The target is the 20 kDa subunit of a bacterial NADH ubiquinone oxidoreductase.

Target sequence: MFWPIYGLTKKYTEKKLNISKLNLKQLYIKNIFKRSIHIFCIDVGNDNALNFEIFALLSPKYNLHRLGIFFTQTPREADLLIVLGRPTEKMVPLMLEAINQMPEPFGVLLTENNDLGLSFDNFDIPNVIGHIKGDVSRDEMLSYILAFMKGDEKK

Starting minibinder sequence: NDDDDPLSFEELLALARAMFIAFDKLDEIQEEKGDDEVTDEDIEEVLKYVPEELSIYARIILEIIKNQ

Predicted structure:
Amino acid sequence: MFWPIYGLTKKYTEKKLNISKLNLKQLYIKNIFKRSIHIFCIDVGNDNALNFEIFALLSPKYNLHRLGIFFTQTPREADLLIVLGRPTEKMVPLMLEAINQMPEPFGVLLTENNDLGLSFDNFDIPNVIGHIKGDVSRDEMLSYILAFMKGDEKK
Amino acid sequence: NDDDDPLSFEELLALARAMFIAFDKLDEIQEEKGDDEVTDEDIEEVLKYVPEELSIYARIILEIIKNQ
């Protein structure tokens, strides 16, 4: 019997545990999507393309709330901070304050489409889970959101 | 350490994309009924639009939604 999804862990013999592996995959999916994550987005670079990609993810087509993915209006309630663009000088204090307000455990996803604004290397940003450069797309953002849910199991 | 995970990242993303199609159909059903309740019949109808290899996992997600 083949796995319906890629991969076999080395912890079980394939023949003896194929049904057990299916059950483990089902439990894994249940645990990921039974929980919710809350995302705070901060636009520090005034990048219309990045803002458009976030708005696309918020559209009814994606229904992210059905996957347990919610967007919050405060970093104090968030599990993941998405930074949209490299900060302008005026936005640096706001970016740093948002990071400071994030309760542990949290992750930070950095995104930028261009080299305008101050490089993120100028700041000691904690808990960075990813840094997307170039033509940042909603699928790339979603990929990192899902990676955060998969690899950071909340209690 | 991806080798120890039950699902790869690519598998999880593929499931999520299949679920977006499924959710679109669920929204159509709920709008047509005028009712936000998710029934077992709704789940069976929605699963017709999910690739067969993902159907068992999609059902788990839909059951979570039904019980909310």

All structures and binding effects described here are computed predictions; none comes from an experiment.

## Design 1: D5E+F20Y+Y57F

Combining D5E in the binder's N-terminal loop, F20Y in helix 1 and Y57F in helix 3 reduces predicted binding. Originally, D5 pairs with target K150, F20 sits against target Y62, L64, L67 and L142, and Y57 meets target K25 and I29. The variant cannot be placed reliably. A hydroxyl may suit the leucine-rich patch poorly, but no single mutation can be blamed.

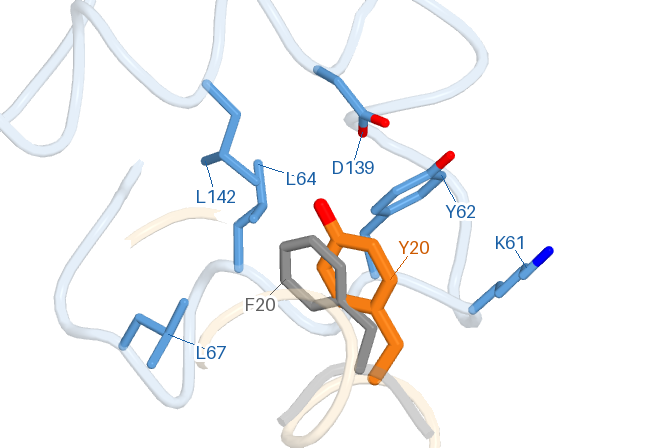
F20Y, with the old side chain gray, the new one orange, and target K61, Y62, L64, L67, D139 and L142 blue. The close-ups each come from a single predicted structure, whose polar contacts are dashed; the discussion ignores those that don't recur across predictions.

## Design 2: S8W+F20E+Y57F

With S8W+F20E+Y57F, predicted binding is reduced. Binder loop residue S8 has no stable partner beforehand, and the new binding geometry is uncertain. A carboxylate among the target's leucines is a plausible cost, though it is not tested alone.

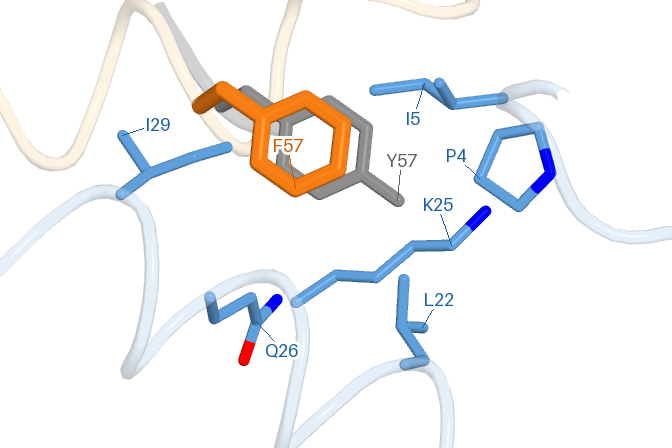
Y57F, with the variant overlaid on the earlier pose, near target L22, K25, Q26 and I29.

## Design 3: D24E

D24E in helix 1 leaves predicted binding essentially unchanged. Neither acid engages the target consistently, and binder I64 loses target K34 at no apparent cost. The starting design remains the running best.

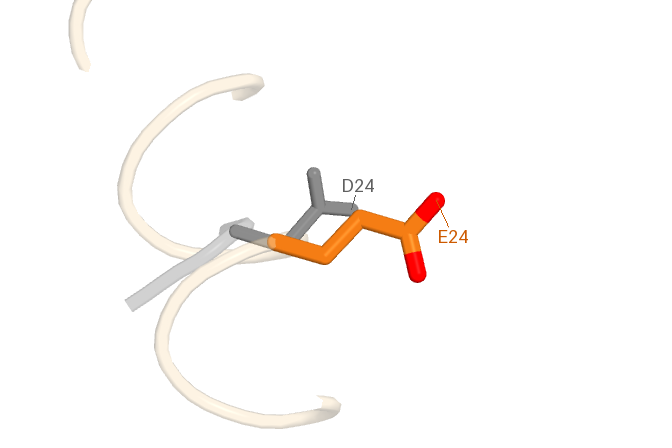
D24E, with no target residue near enough to draw.

## Design 4: D5E+P6I+F9R

D5E+P6I+F9R greatly improves predicted binding. In the binder's loop, E5 keeps the salt bridge to target K150, while I6 adds target L24 to the K25 and Y28 that proline touched. In helix 1, R9 lies against target A147 as phenylalanine did, and E11 gains a salt bridge to target K25. Broader nonpolar packing and the new charge pair may both help, but the credit cannot be divided. All three mutations enter the running best.

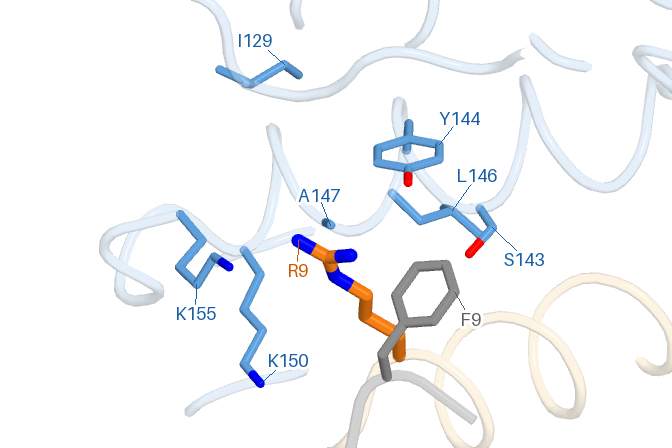
F9R near target S143, Y144, L146, A147 and K150.

## Design 5: F20K

Predicted binding is sharply reduced by F20K. Lysine keeps target Y62 but gives up L64, L67 and L142, and binder L12 loses target F33 and K150. The leucines offer a charge no compensation for leaving water, which probably explains the loss.

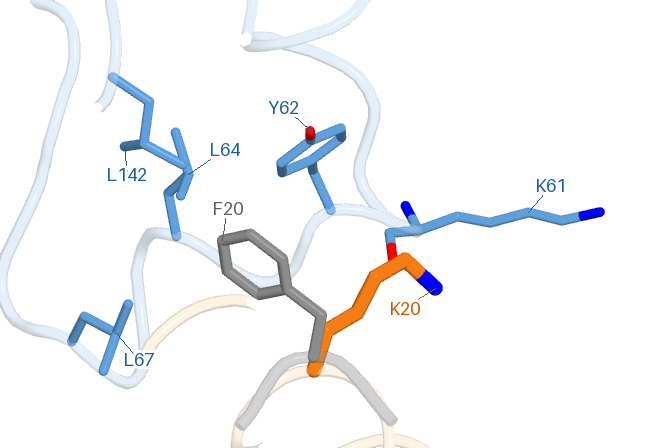
F20K beside target K61, Y62, L64, L67 and L142.

## Design 6: L12Y

L12Y, in helix 1, greatly reduces predicted binding. The leucine nestles among target I32, F33, L146 and K150, whereas the tyrosine variant yields no dependable complex. A larger, hydroxyl-bearing ring may not fit this mostly nonpolar site.

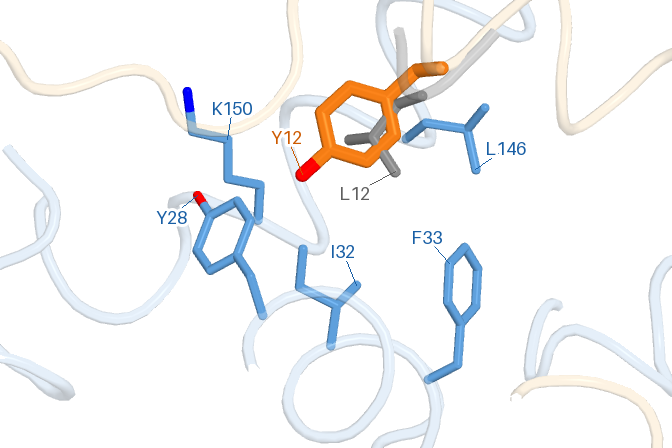
L12Y with target Y28, I32, F33, L146 and K150.

## Design 7: D27E

After D27E in helix 1, predicted binding is much reduced. Aspartate hydrogen-bonds to target N63 and forms a salt bridge with R66; glutamate instead rests against target K61. The binder shifts, and its F20 loses target L64. Since the charge is the same, the extra methylene likely spoils the geometry of these polar contacts.

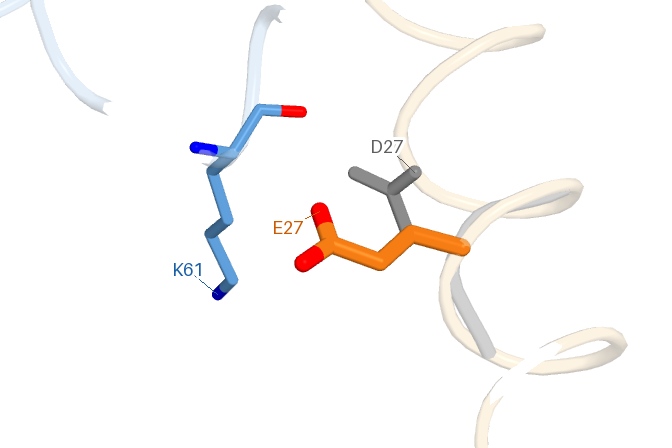
D27E near target K61, with the old binder superimposed on the new pose.

## Design 8: I6A

The loop mutation I6A strongly reduces predicted binding. Alanine retains target Y28 but no longer reaches L24 or K25. Binder E11 also loses its salt bridge to target K25, and binder L12 and L15 lose target F33 and I29, respectively. The cost may come from this wider loosening as much as from the smaller side chain.

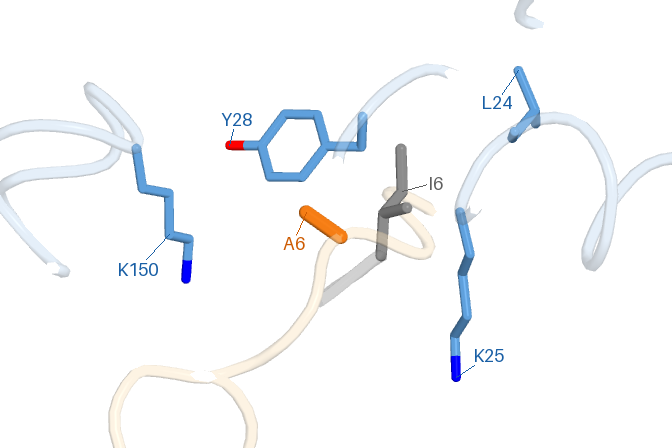
I6A with target L24, K25, Y28 and K150.

## Design 9: D24E

Made on the current running best, D24E improves predicted binding and is kept. Aspartate grazes target K61 and N63, and glutamate only grazes N63, so the contacts do not explain the gain. The same mutation is neutral in design 3, suggesting that its effect depends on the surrounding sequence.

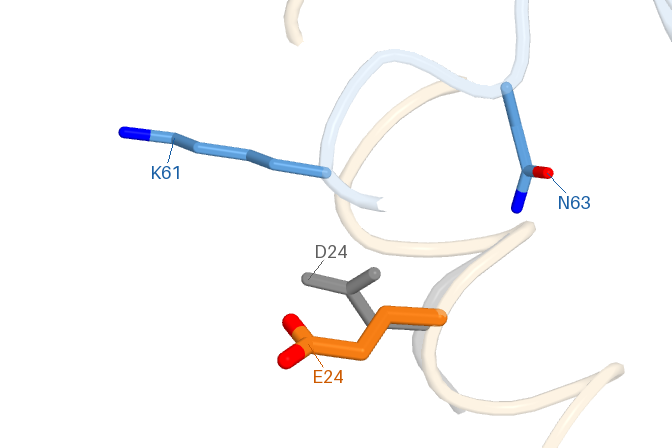
D24E near target K61 and N63.

## Design 10: F20L

Predicted binding is improved with F20L, which joins the running best. Leucine keeps target Y62, L64 and L67 and trades L142 for N63. Nearby, binder L13 gains packing with target S143, and binder R17 with target D139. The patch seems to need a hydrophobic group rather than an aromatic ring, and a smaller one may let helix 1 settle better.

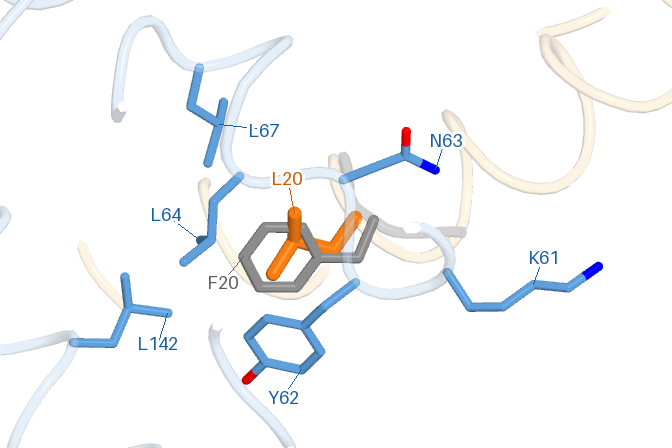
F20L among target Y62, N63, L64, L67 and L142.

## Design 11: R9Q

R9Q reduces predicted binding. Arginine lies against target A147, while glutamine hydrogen-bonds to the side chain and backbone of target S143. In the binder's loop, L7 gains a backbone hydrogen bond to target Y28, but D3 loses that tyrosine and D4 loses its salt bridge to target K150. The cause is unclear, though new hydrogen bonds evidently do not guarantee a gain.

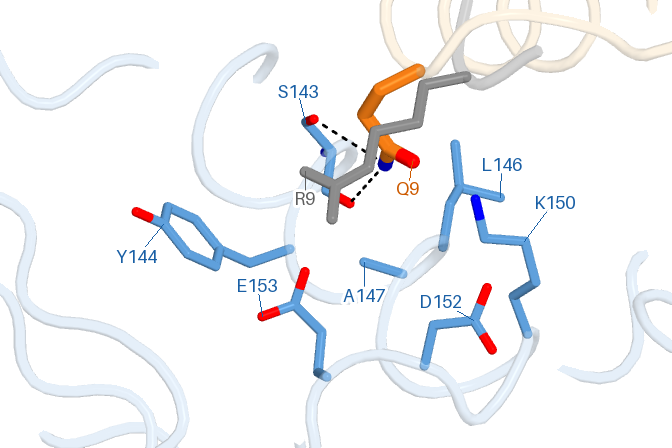
R9Q beside target S143, Y144, A147 and K150.

## Design 12: I6Q+L7M+L13A

Predicted binding is about unchanged with I6Q+L7M+L13A, and the running best stands. Binder Q6 only brushes target Y28. Binder M7 keeps target Y28 and I29 but loses K25 and a backbone hydrogen bond to K150. In helix 1, A13 skims target S143, where leucine met both L142 and S143. The binder shifts, and new contacts from its R9, L12 and L15 to target S143, A147 and L146 may offset the losses.

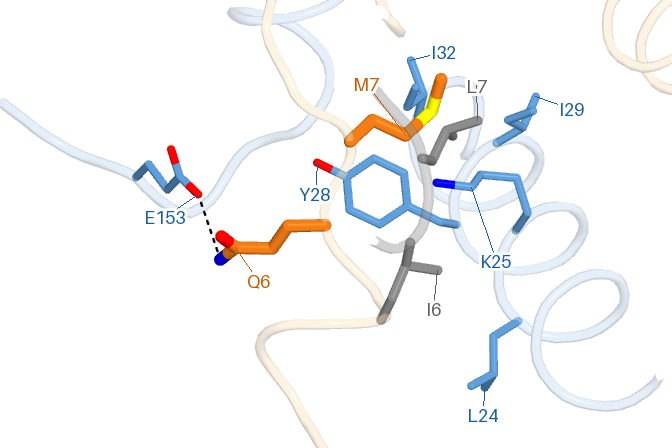
L7M and I6Q near target L24, K25, Y28 and I29.

## Design 13: L7V+R17Y+I60V

Together, L7V+R17Y+I60V reduce predicted binding. In a shifted complex, binder V7 loses target K25 and I29, Y17 in helix 1 forfeits arginine's salt bridge to target D139, and V60 in helix 3 exchanges target K30 for I29. The missing charge pair is a reasonable suspect, but the effects cannot be separated.

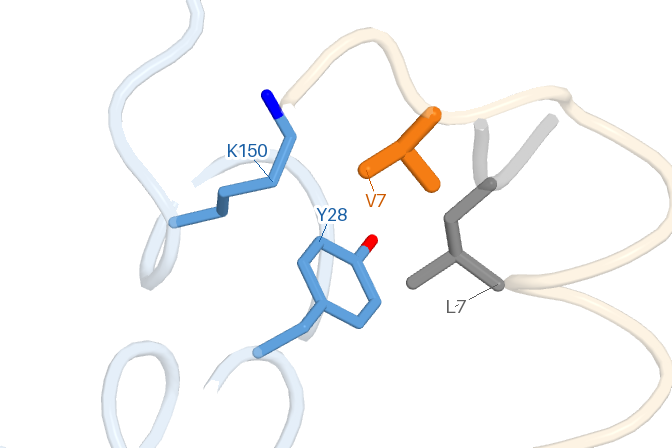
L7V near target Y28 and K150, with the old binder overlaid on the new pose.

## Design 14: I56L

With I56L in helix 3, predicted binding is greatly reduced. Isoleucine contacts target Q26, whereas leucine finds no lasting partner, and binder D3 and D4 lose target Y28 and K150. The two side chains are isomers, so shape probably matters here beyond hydrophobicity.

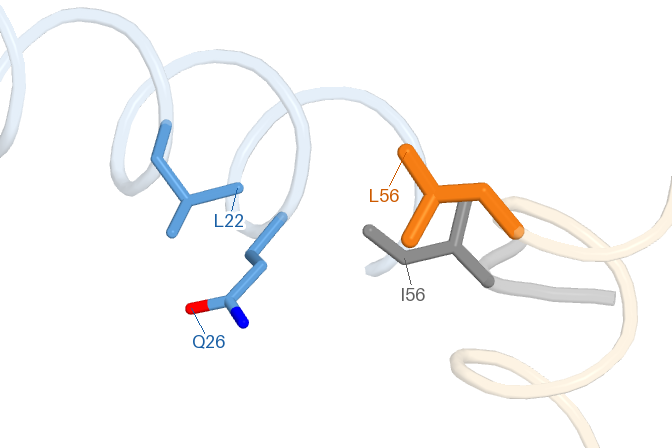
I56L beside target L22 and Q26.

## Design 15: D3N

D3N, in the N-terminal loop, leaves predicted binding much reduced. Aspartate lies against target Y28 and hydrogen-bonds to it; the asparagine variant has no trustworthy placement. The loop's negative charge may matter near the target's lysines, but there are no reliable new contacts to confirm this.

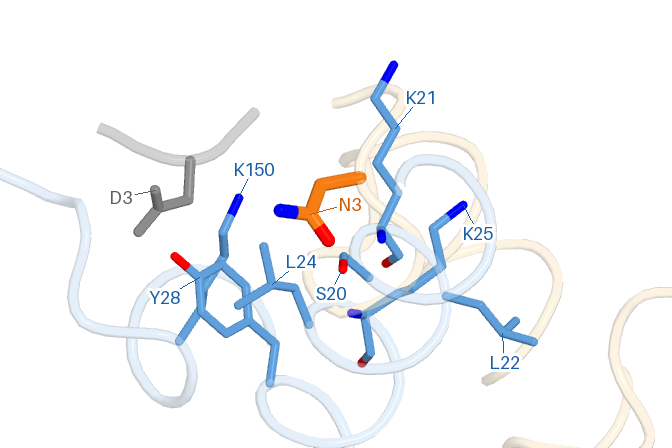
D3N, with the variant superimposed on the earlier pose, near target K21, K25, Y28 and K150.

## Design 16: F23L

F23L in helix 1 improves predicted binding and is carried forward. Phenylalanine contacts target N63, R66 and L67, while leucine contacts Y62 and L67. The binder repositions, bringing its L13, L15 and A16 against target E140, L146 and L142, respectively. The smaller side chain may permit this seating, which apparently outweighs binder D3 and D4 losing target Y28 and K150.

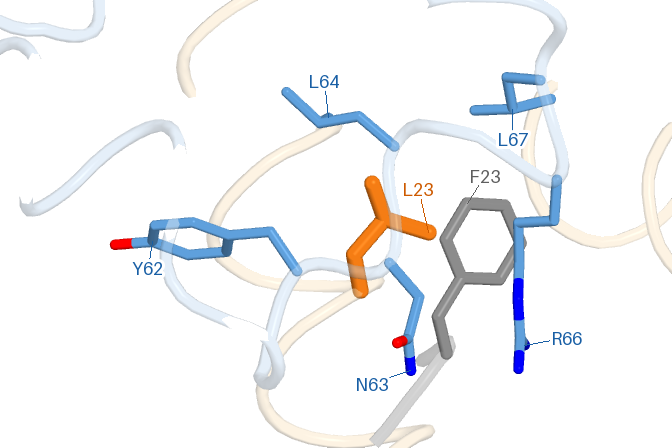
F23L with target Y62, N63, L64, R66 and L67.

## Design 17: R9L+L23F+I56E

Predicted binding is strongly reduced by R9L+L23F+I56E. Binder L9 meets target L146 and A147, replacing arginine's hydrogen bond to S143 and packing with Y144. Binder F23 returns to target N63 and R66, and binder E56 exchanges target L22 for a salt bridge with K25. The complex shifts, and binder E11 loses its own bridge to that lysine. Undoing F23L plausibly contributes, though the other mutations may too.

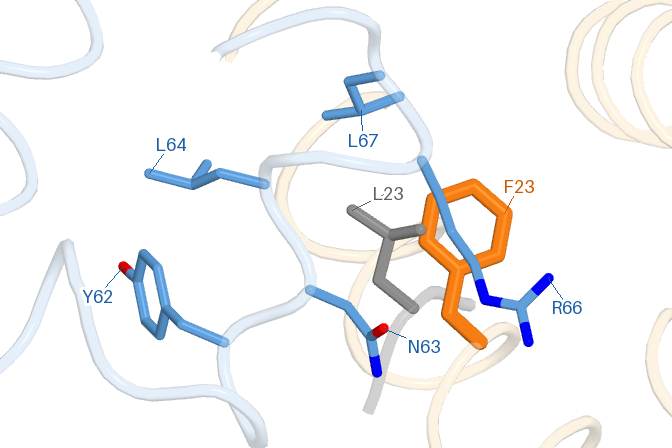
L23F with target Y62, N63, L64, R66 and L67.

## Overall best and what the target favors

Design 16 is the overall best. It carries D5E+P6I+F9R+F20L+F23L+D24E, with a confidently modelled interface and predicted binding greatly improved over the start.

Final sequence: NDDDEILSREELLALARAMLIALEKLDEIQEEKGDDEVTDEDIEEVLKYVPEELSIYARIILEIIKNQ

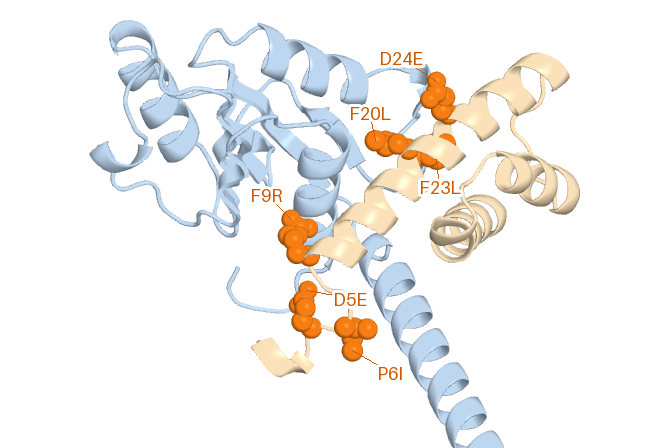
The final complex, with the target pale blue, the binder pale orange and side chains that differ from the start as orange spheres.

The predictions favor a hydrophobic face on binder helix 1. Leucines at 20 and 23 outperform phenylalanines on the target patch around Y62, L67 and L142, and binder L15 and M19 extend the packing to target I29, F33 and L146. On helix 3, binder I56, Y57, I60, I61 and I64 cover the target helix from L22 to F33, with isoleucine preferred over leucine at 56.

Polar contacts surround this core. Binder E11, R17 and E24 form salt bridges with target K25, D139 and K61, while binder R9, D27 and Q30 hydrogen-bond to target S143, N63 and R66. In the binder's loop, the predictions favor aspartate at 3 and isoleucine over alanine at 6.

The predictions argue against lysine at binder position 20, tyrosine at 12, glutamine at 9 and a longer acid at 27. Glutamate and tyrosine at 20 are also suspect, although they appear only alongside other mutations.